Reading a nanobody's fit on a bacterial oxidoreductase

A histidine sits between two cysteines in this target, a bacterial pyridine nucleotide-disulfide oxidoreductase; paired cysteines like these are the classic redox-active motif of such enzymes. Around the histidine lie a tyrosine, a lysine and a broad greasy patch, and a nanobody is modelled across all of them. Everything here is computed: the structures are models, and each verdict on binding comes from a predicted interface score, not an experiment.

Target sequence: MIENIVPESALVNEKLKEELISFFHKLEEEIILKAVIDMEKEKGRELAGFLAVIATLNKKIHFEAYSEKERECVPELDATYLPVVGMYKDGKYAGVAFHGVPGGQEINSFVLAMYNLAGPGQEISCQTIKEIQKLKKTNIKICVSLSCHYCPKVVTACQRIAILNNEIEGEMLDASLYEELISKFKIERVPLMIINDQDVYAGSKTMEEIIEIIKNSEKNNETYTHCTK

Starting nanobody: DVQLQASGGGSVQAGGSLRLSCVASQNISNFFGVGWYRQVPGSQRERVALITIFNADFAGSVEGRFTISRDNAKNSIYLQMNNLKPEDSAVYYCRAETTRDYWGQGTQVTVSS

A model of the two together, with the target as the first chain:
Amino acid sequence: MIENIVPESALVNEKLKEELISFFHKLEEEIILKAVIDMEKEKGRELAGFLAVIATLNKKIHFEAYSEKERECVPELDATYLPVVGMYKDGKYAGVAFHGVPGGQEINSFVLAMYNLAGPGQEISCQTIKEIQKLKKTNIKICVSLSCHYCPKVVTACQRIAILNNEIEGEMLDASLYEELISKFKIERVPLMIINDQDVYAGSKTMEEIIEIIKNSEKNNETYTHCTK
Amino acid sequence: DVQLQASGGGSVQAGGSLRLSCVASQNISNFFGVGWYRQVPGSQRERVALITIFNADFAGSVEGRFTISRDNAKNSIYLQMNNLKPEDSAVYYCRAETTRDYWGQGTQVTVSS
Repeated sequence: MIENIVPESALVNEKLKEELISFFHKLEEEIILKAVIDMEKEKGRELAGFLAVIATLNKKIHFEAYSEKERECVPELDATYLPVVGMYKDGKYAGVAFHGVPGGQEINSFVLAMYNLAGPGQEISCQTIKEIQKLKKTNIKICVSLSCHYCPKVVTACQRIAILNNEIEGEMLDASLYEELISKFKIERVPLMIINDQDVYAGSKTMEEIIEIIKNSEKNNETYTHCTK
Repeated sequence: DVQLQASGGGSVQAGGSLRLSCVASQNISNFFGVGWYRQVPGSQRERVALITIFNADFAGSVEGRFTISRDNAKNSIYLQMNNLKPEDSAVYYCRAETTRDYWGQGTQVTVSS
């Protein structure tokens, strides 16, 4: 593990720090933020400092930083897109990950993910929970811009689904950092969901719309097993 | 299910002010976002203002003139509209973003020149 990370971040000024401390009082369970970080890269150092600050704001928040050489210690995290942080509760990966530094509008997504994982969580009907729990294994990458006002809604919805079903993974990716991803999926606008590294859905979505997209992906995937890819 | 009741619309001269209120039937403190949209006949609803936990966002046409706030104890959101212009005339809708989008009934704002 990387040790002695200085808890300093330009993203967390004193006003935001006070708001986060107040909000984190709502946390009820312990959470571990596990990151794969290259400290020789600026974005790696930025994420490390940010997470170290966040971990100082409440005793229930723990931070573990791993070098790229140590990526096998956190095999659940996709280290193709560094830096990355995932959320863990009770020793288990929650299917919640952030690639890049979740600043700007994405601070809302990051904080809400912790609240949904380790706090009371946002209100949700029992019927919606039952629908979520029936969903089959799905990976969702959500490409964002940190200035995008609609992006946190989609990130949060996908990650709430992942928290409620361990077969689902919701990964936020800062599109500005990963040129290969931009080229491969021709990312021209955000938010953009990529389902199982194949199907692309652009624009703002509600959780109910995302559930239907996942269901249709399962149905198409079953039918499409006769048609490849 | 979330029910939203919008109020505070009316008629005002250009340069005047109005304050819109929206009361939610449920606790809004943990909603992803709450905000205001507006619509003129023949057009789609456009976003006016959105407030999340840490951020507020405004349409460019209203930035600097409108403010948004919430009172979690009253399950209410407010849109303070200052320096109103005739082009601000519309039906204003409040919106709550939860697992789905919930909309209030609209309140008419009319700004005369």

Residues are numbered sequentially along each chain. The histidine is the target's His149, with Tyr150 and Lys153 close by. The greasy patch includes the target's Leu16, Leu20, Phe23, Val111 and Leu112. In the starting model, the binder's second loop covers that patch, its first loop leans toward the target's Tyr115 and Gln122, and its third loop reaches Lys153. Each variant below is compared with the best design so far, the baseline.

1. The first variant swaps asparagine 30 to aspartate, leucine 50 to histidine and phenylalanine 54 to lysine. With these swaps in place, the binder is predicted to underperform the baseline. In the baseline, the binder's Asn30 hydrogen-bonds to the target's Tyr115, Leu50 lightly touches His149, and Phe54 packs among Leu16, Leu20 and Val111. The variant's own contacts can't be modelled reliably. One likely problem is lysine 54, whose charge suits a greasy pocket poorly. The baseline stays.

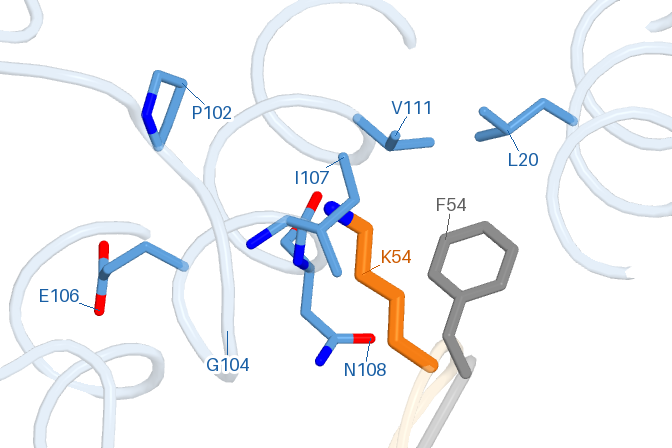
Phenylalanine 54 to lysine, laid onto the earlier pose, near the target's Leu20, Asn108 and Val111; the old side chain is gray, the new one orange and the target blue. Throughout, dashed lines are the polar contacts of just the one model drawn; the text follows the consensus of the predictions, so the two can differ.

2. Next come aspartate 57 to tyrosine, threonine 98 to leucine and aspartate 101 to glutamine. Together they probably impair binding, by the model's estimate. The binder's Asp57 hydrogen-bonds to the target's His149, and Asp101 forms a salt bridge with Lys153; Thr98 has no steady contact. The new contacts are uncertain, but glutamine is neutral and cannot keep that salt bridge, which may be part of the loss. The baseline stays.

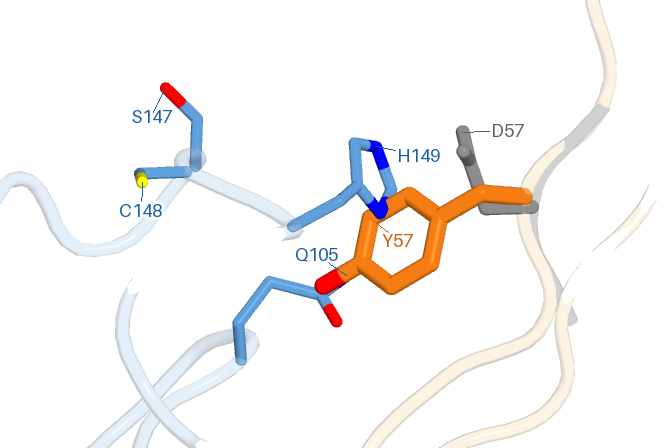
Aspartate 57 to tyrosine, laid onto the earlier pose, beside the target's Gln105, Cys148 and His149.

3. This variant swaps asparagine 30 to aspartate, glycine 33 to serine and threonine 99 to glutamate. The trio may render the binder more potent than the baseline, the prediction suggests. Asp30 keeps its hydrogen bond to the target's Tyr115 and its backbone bond to Gln122, despite sitting near the like-charged Glu123. Ser33 touches nothing steadily, and Glu99 still packs on Ile124 and Met207. Elsewhere, the binder's Asp101 loses its salt bridge with Lys153. These contacts don't explain the gain. All three swaps carry forward into a new baseline.

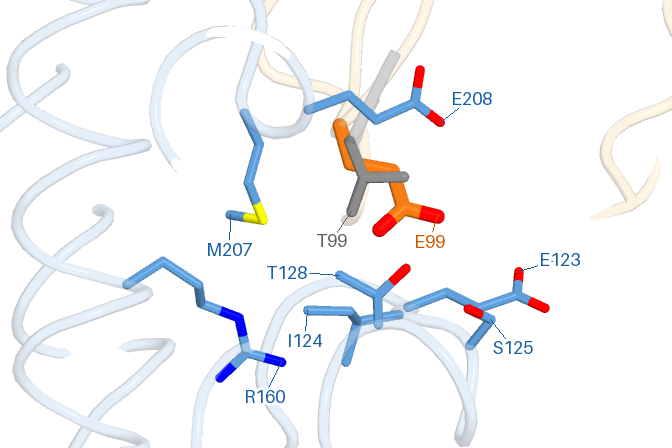
Threonine 99 to glutamate, near the target's Ile124, Ser125, Thr128 and Met207.

4. Here aspartate 30 becomes glutamate, phenylalanine 32 becomes isoleucine and arginine 100 becomes isoleucine. With them, the binder likely ranks far below the baseline in predicted binding. The binder's Phe32 had packed on the target's Pro152 and Lys153, while Arg100 only grazed Glu208. No dependable pose shows what replaces them. Isoleucine is smaller than phenylalanine and not aromatic, so it may cover Pro152 and Lys153 less well. None of the three is kept.

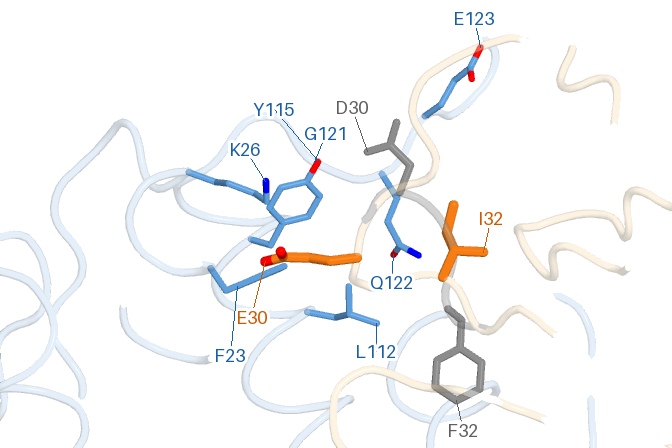
Aspartate 30 to glutamate and phenylalanine 32 to isoleucine, laid onto the earlier pose, near the target's Leu112, Tyr115, Gln122 and Glu123.

5. Now serine 29 goes to threonine, aspartate 30 back to asparagine and aspartate 101 to glutamine. If these swaps are applied, binding is predicted to go down sharply. In the baseline, the binder's Ser29 packs on the target's Phe23 and Lys26, Asp30 bonds to Tyr115, and Asp101 has no steady partner. The contacts give no clear reason for so large a drop: losing a negative charge beside the target's Glu123 might even have been expected to help. The baseline stands.

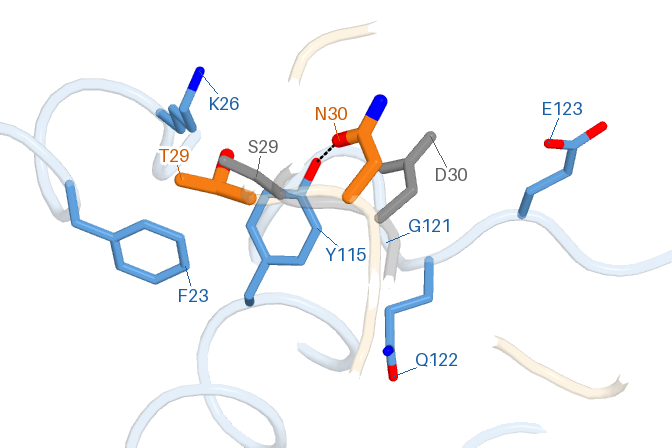
Serine 29 to threonine and aspartate 30 to asparagine, near the target's Phe23, Lys26, Tyr115 and Gln122.

6. The next variant has phenylalanine 31 to leucine, isoleucine 53 to phenylalanine and aspartate 57 to leucine. With these in place, the binder is predicted to underperform the baseline by a wide margin. The binder's Ile53 had packed on the target's Phe23 and Leu112, with a backbone hydrogen bond to Asn108; Phe31 and Asp57 made only light contact with Gln122 and His149. The altered interface isn't resolved with confidence, though phenylalanine 53 may simply be too bulky for isoleucine's place. The baseline is unchanged.

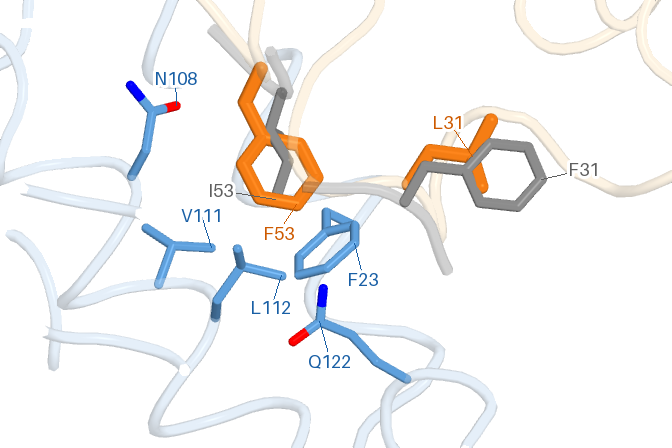
Phenylalanine 31 to leucine and isoleucine 53 to phenylalanine, near the target's Phe23, Asn108, Leu112 and Gln122.

7. Aspartate 30 to glutamate, isoleucine 53 to leucine and phenylalanine 54 to leucine come together here. They probably impair binding badly, according to the prediction. The binder's Phe54 had filled a pocket lined by the target's Leu16, Leu20, Ile107 and Val111. Leucine is greasy too, but smaller and without a ring, so it may fill that space less fully. With no trustworthy pose for the variant, and three swaps at once, the blame can't be assigned. All three are dropped.

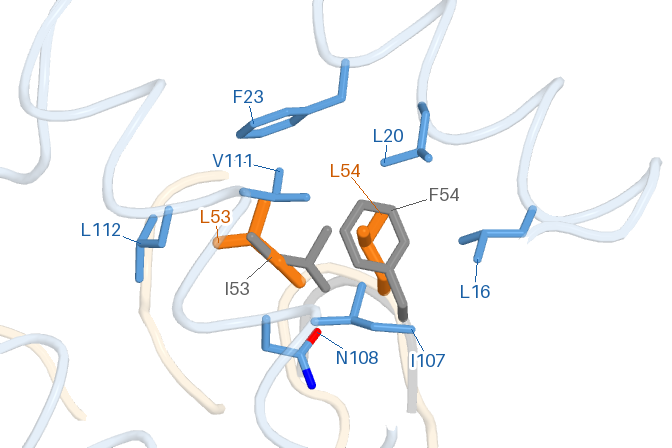
Isoleucine 53 to leucine and phenylalanine 54 to leucine, near the target's Leu16, Leu20, Phe23 and Val111.

8. This time phenylalanine 31 becomes tryptophan, phenylalanine 32 becomes methionine and asparagine 55 becomes leucine. The set may render the binder far less potent than the baseline, in the model's view. The binder's Asn55 had hydrogen-bonded to the target's Asn108 and packed on Gln105, while Phe32 covered Pro152 and Lys153. The variant's pose is too uncertain to read, but a leucine side chain cannot hydrogen-bond, so the link from position 55 to Asn108 is probably lost. The baseline remains.

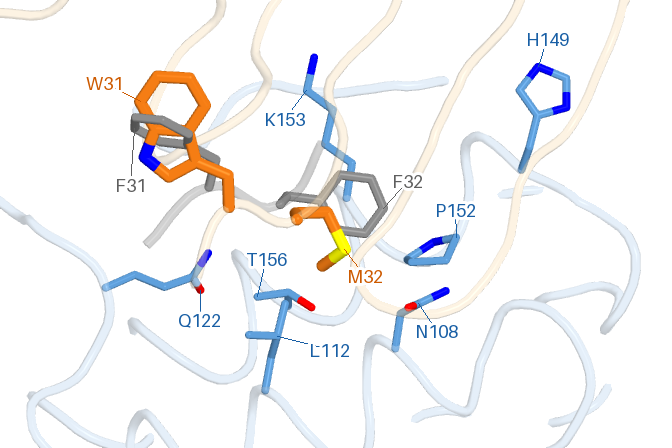
Phenylalanine 31 to tryptophan and phenylalanine 32 to methionine, near the target's Gln122, Pro152, Lys153 and Thr156.

9. Three leucines arrive at once: serine 29, threonine 52 and isoleucine 53 are all swapped to leucine. With them, the binder likely ranks far above the baseline in predicted binding. Leu52 packs on the target's Asn108 and bonds to it through its backbone; Leu53 packs on Phe23, Asn108 and Leu112. Leu29 itself finds no steady contact, but the binder's Phe31 now packs on Phe23, Lys26 and Tyr115. Asp30 loses its bonds to Tyr115 and Gln122. Added greasy surface against a greasy patch may explain the gain, though no single leucine can be credited. All three carry forward.

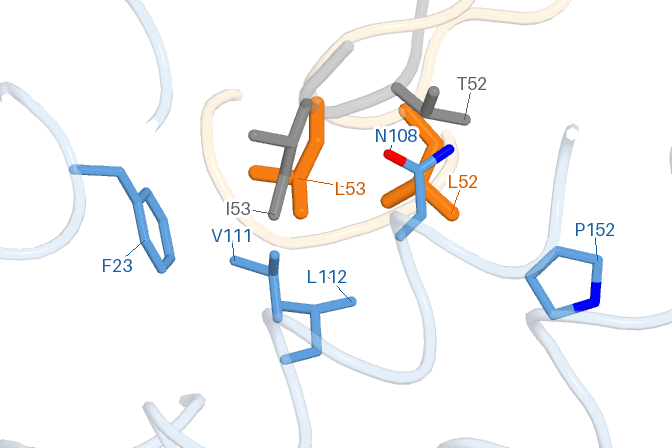
Threonine 52 to leucine and isoleucine 53 to leucine, near the target's Phe23, Asn108, Val111 and Leu112.

10. Aspartate 57 to serine, glutamate 97 to aspartate and threonine 98 to glycine make up this variant. If they are applied, binding is predicted to go down. The binder's Asp97 keeps the packing and salt bridge that Glu97 had with the target's Lys153, and position 98 touches nothing before or after. Ser57 still packs on His149 but loses aspartate's hydrogen bond, one possible cause. Meanwhile, the binder's Leu29 takes over Phe23 and Lys26 from Phe31. The baseline holds.

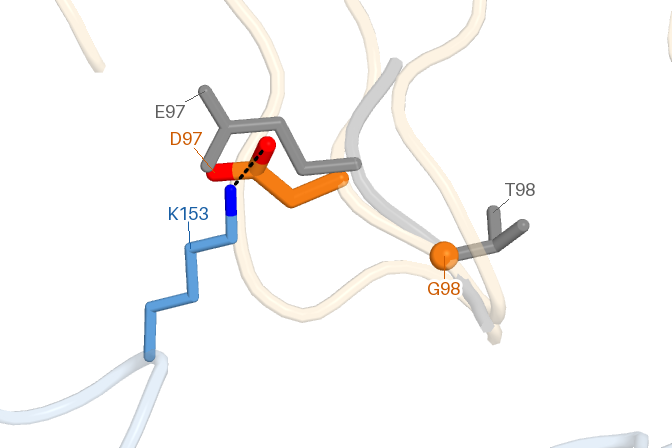
Glutamate 97 to aspartate and threonine 98 to glycine, near the target's Lys153.

11. Here phenylalanine 32 goes to valine, leucine 53 to tryptophan and phenylalanine 54 to leucine. With these swaps, the binder is predicted to underperform the baseline heavily. The binder's Phe32 had been packing on the target's Gln122 and Glu123, Leu53 on Phe23 and Leu112, and Phe54 on Leu16, Leu20 and Val111. The new arrangement can't be placed reliably. The sizes change at all three positions, two shrinking and one growing, so a poorer fit to the greasy patch is a reasonable guess. Nothing is kept.

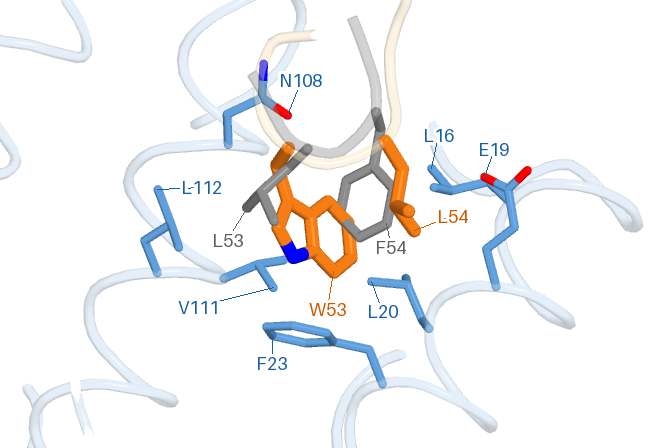
Leucine 53 to tryptophan and phenylalanine 54 to leucine, near the target's Leu16, Leu20, Phe23 and Leu112.

12. Glutamate 97 to aspartate and threonine 98 to glycine return, this time with aspartate 57 left alone. The pair probably impairs binding, the prediction says, so the serine at 57 isn't needed for a loss. The binder's Asp97 again keeps its salt bridge and packing with the target's Lys153, and Gly98 touches nothing. The binder's Asp30 gains a hydrogen bond to the backbone of Glu123, while Phe31 lets go of Phe23, Lys26 and Tyr115. The contacts don't settle the cause. The baseline stays.

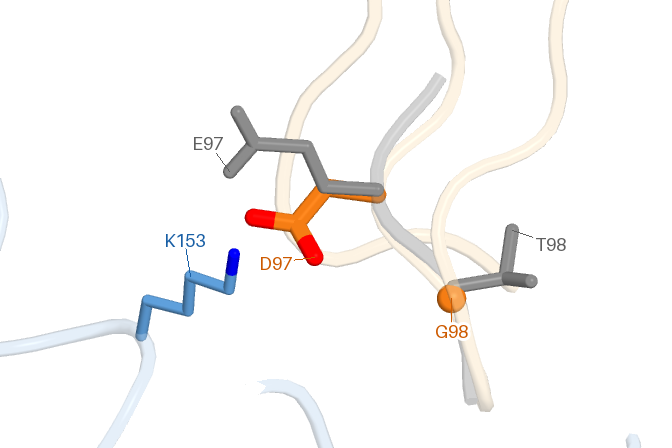
Glutamate 97 to aspartate and threonine 98 to glycine, without the swap at position 57, near the target's Lys153.

13. Isoleucine 28 to leucine joins threonine 98 to glycine. The two may render the binder less potent than the baseline, by prediction. Neither position has a steady target contact before or after, yet the whole pose shifts: the binder's Phe32 now packs on the target's Leu112 and Pro152, and Leu29 on Phe23, while Phe31 loses its own packing. The contacts offer no direct reason, but glycine 98 has now appeared in several weaker variants, always in company. The baseline stays.

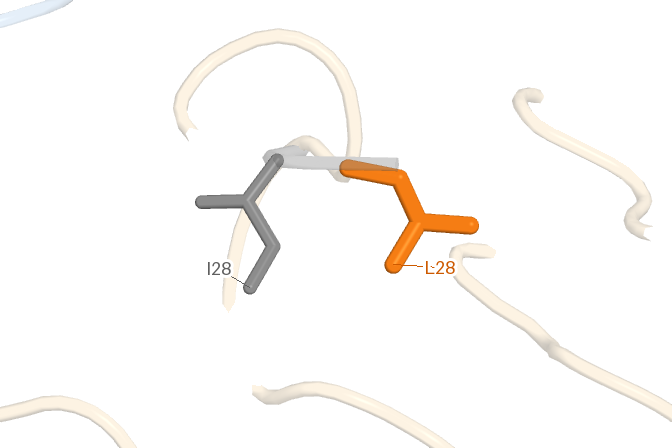
Isoleucine 28 to leucine, with the old binder laid onto the new pose and no target residue close enough to be drawn.

14. This variant takes phenylalanine 31 to tyrosine, leucine 52 to glycine and leucine 53 back to isoleucine. With these, the binder likely ranks far below the baseline in predicted binding. Tyr31 only grazes the target's Gln122, where Phe31 had packed on Phe23, Lys26 and Tyr115. Ile53 still packs on Phe23 and Leu112, but Gly52 hardly meets Asn108. Glycine has no side chain to offer there, which may contribute. The swaps are discarded.

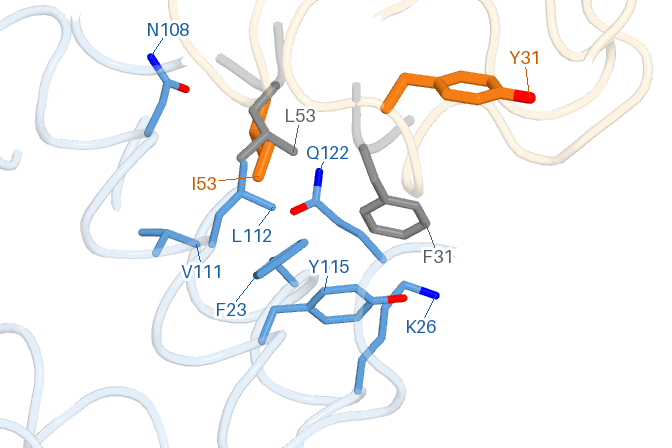
Phenylalanine 31 to tyrosine and leucine 53 to isoleucine, near the target's Phe23, Lys26, Leu112 and Tyr115.

15. Asparagine 27 to tryptophan is paired with phenylalanine 31 to leucine. If both are applied, binding is predicted to stay about flat. The binder's Asn27 had only brushed the target's Glu123, and Trp27 finds no steady contact at all. Leu31 still packs on Phe23 and Tyr115 and keeps its backbone hydrogen bond to Gln122, giving up only Lys26. Leucine is greasy enough to suit those two rings, which may be why little changes. The baseline is kept.

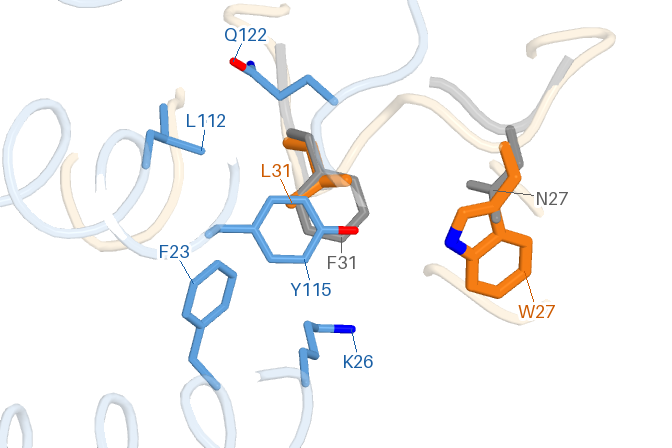
Asparagine 27 to tryptophan and phenylalanine 31 to leucine, near the target's Phe23, Lys26, Tyr115 and Gln122.

16. Alanine 56 becomes serine and glutamate 97 becomes aspartate. With both in place, the binder is predicted to outperform the baseline. Ser56 just reaches the target's Gln105, and Asp97 holds the salt bridge with Lys153 without the extra packing. The binder's Leu29 now packs on Phe23, Lys26 and Tyr115 in place of Phe31. Retaining the opposite charge facing Lys153 fits the result but doesn't explain the gain, and the two swaps aren't separated. Both carry forward.

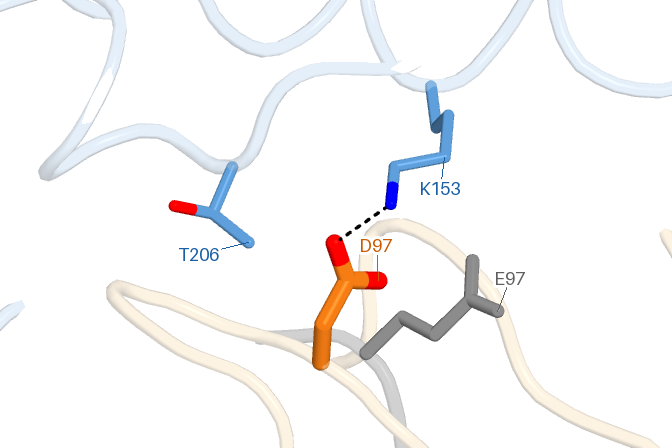
Glutamate 97 to aspartate, near the target's Lys153 and Thr206.

That last variant is the overall best, and it is predicted to bind far better than the starting nanobody.

Final nanobody: DVQLQASGGGSVQAGGSLRLSCVASQNILDFFSVGWYRQVPGSQRERVALILLFNSDFAGSVEGRFTISRDNAKNSIYLQMNNLKPEDSAVYYCRADTERDYWGQGTQVTVSS

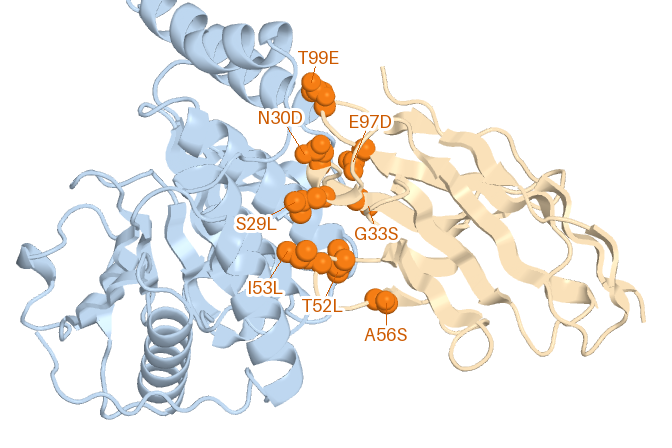
The whole final complex, with the target in pale blue, the binder in pale orange and the side chains that differ from the start as orange spheres.

What does this target want from a binder? The predictions favor greasy side chains of the right size over its greasy patch. Phenylalanine 54 anchors the pocket around the target's Leu16, Leu20 and Val111, and every variant replacing it, with lysine or leucine, falls. Phenylalanine 32 looks similar: isoleucine, methionine and valine all come with large losses. At position 53, leucine or isoleucine can pack on Phe23 and Leu112, while variants with phenylalanine or tryptophan fare badly. Leucines at 29 and 52 belong to the largest predicted gain, but they arrived together with leucine 53.

The polar rim wants matched partners. An acid at position 97 pairs with the target's Lys153, and asparagine 55 hydrogen-bonds to Asn108. Aspartate 57 sits against His149, and tyrosine, leucine and serine there all appear in weaker variants. Glutamate 99, which bonds to Ser125 in the final model, and arginine 100, which forms a salt bridge with Glu208, both look worth keeping, on thinner evidence.

Some advice is more cautious. Aspartate is the favored choice at position 30, though glutamate and asparagine were only tested against it in company. Threonine 98 touches nothing, yet variants with leucine or glycine there all fall, so it is safer left alone. Avoid charge in the greasy pocket, oversized rings at position 53 and shrunken side chains at 32 and 54. Since most swaps were tested in groups, these are leads to test one at a time, and only an experiment can show whether the design binds.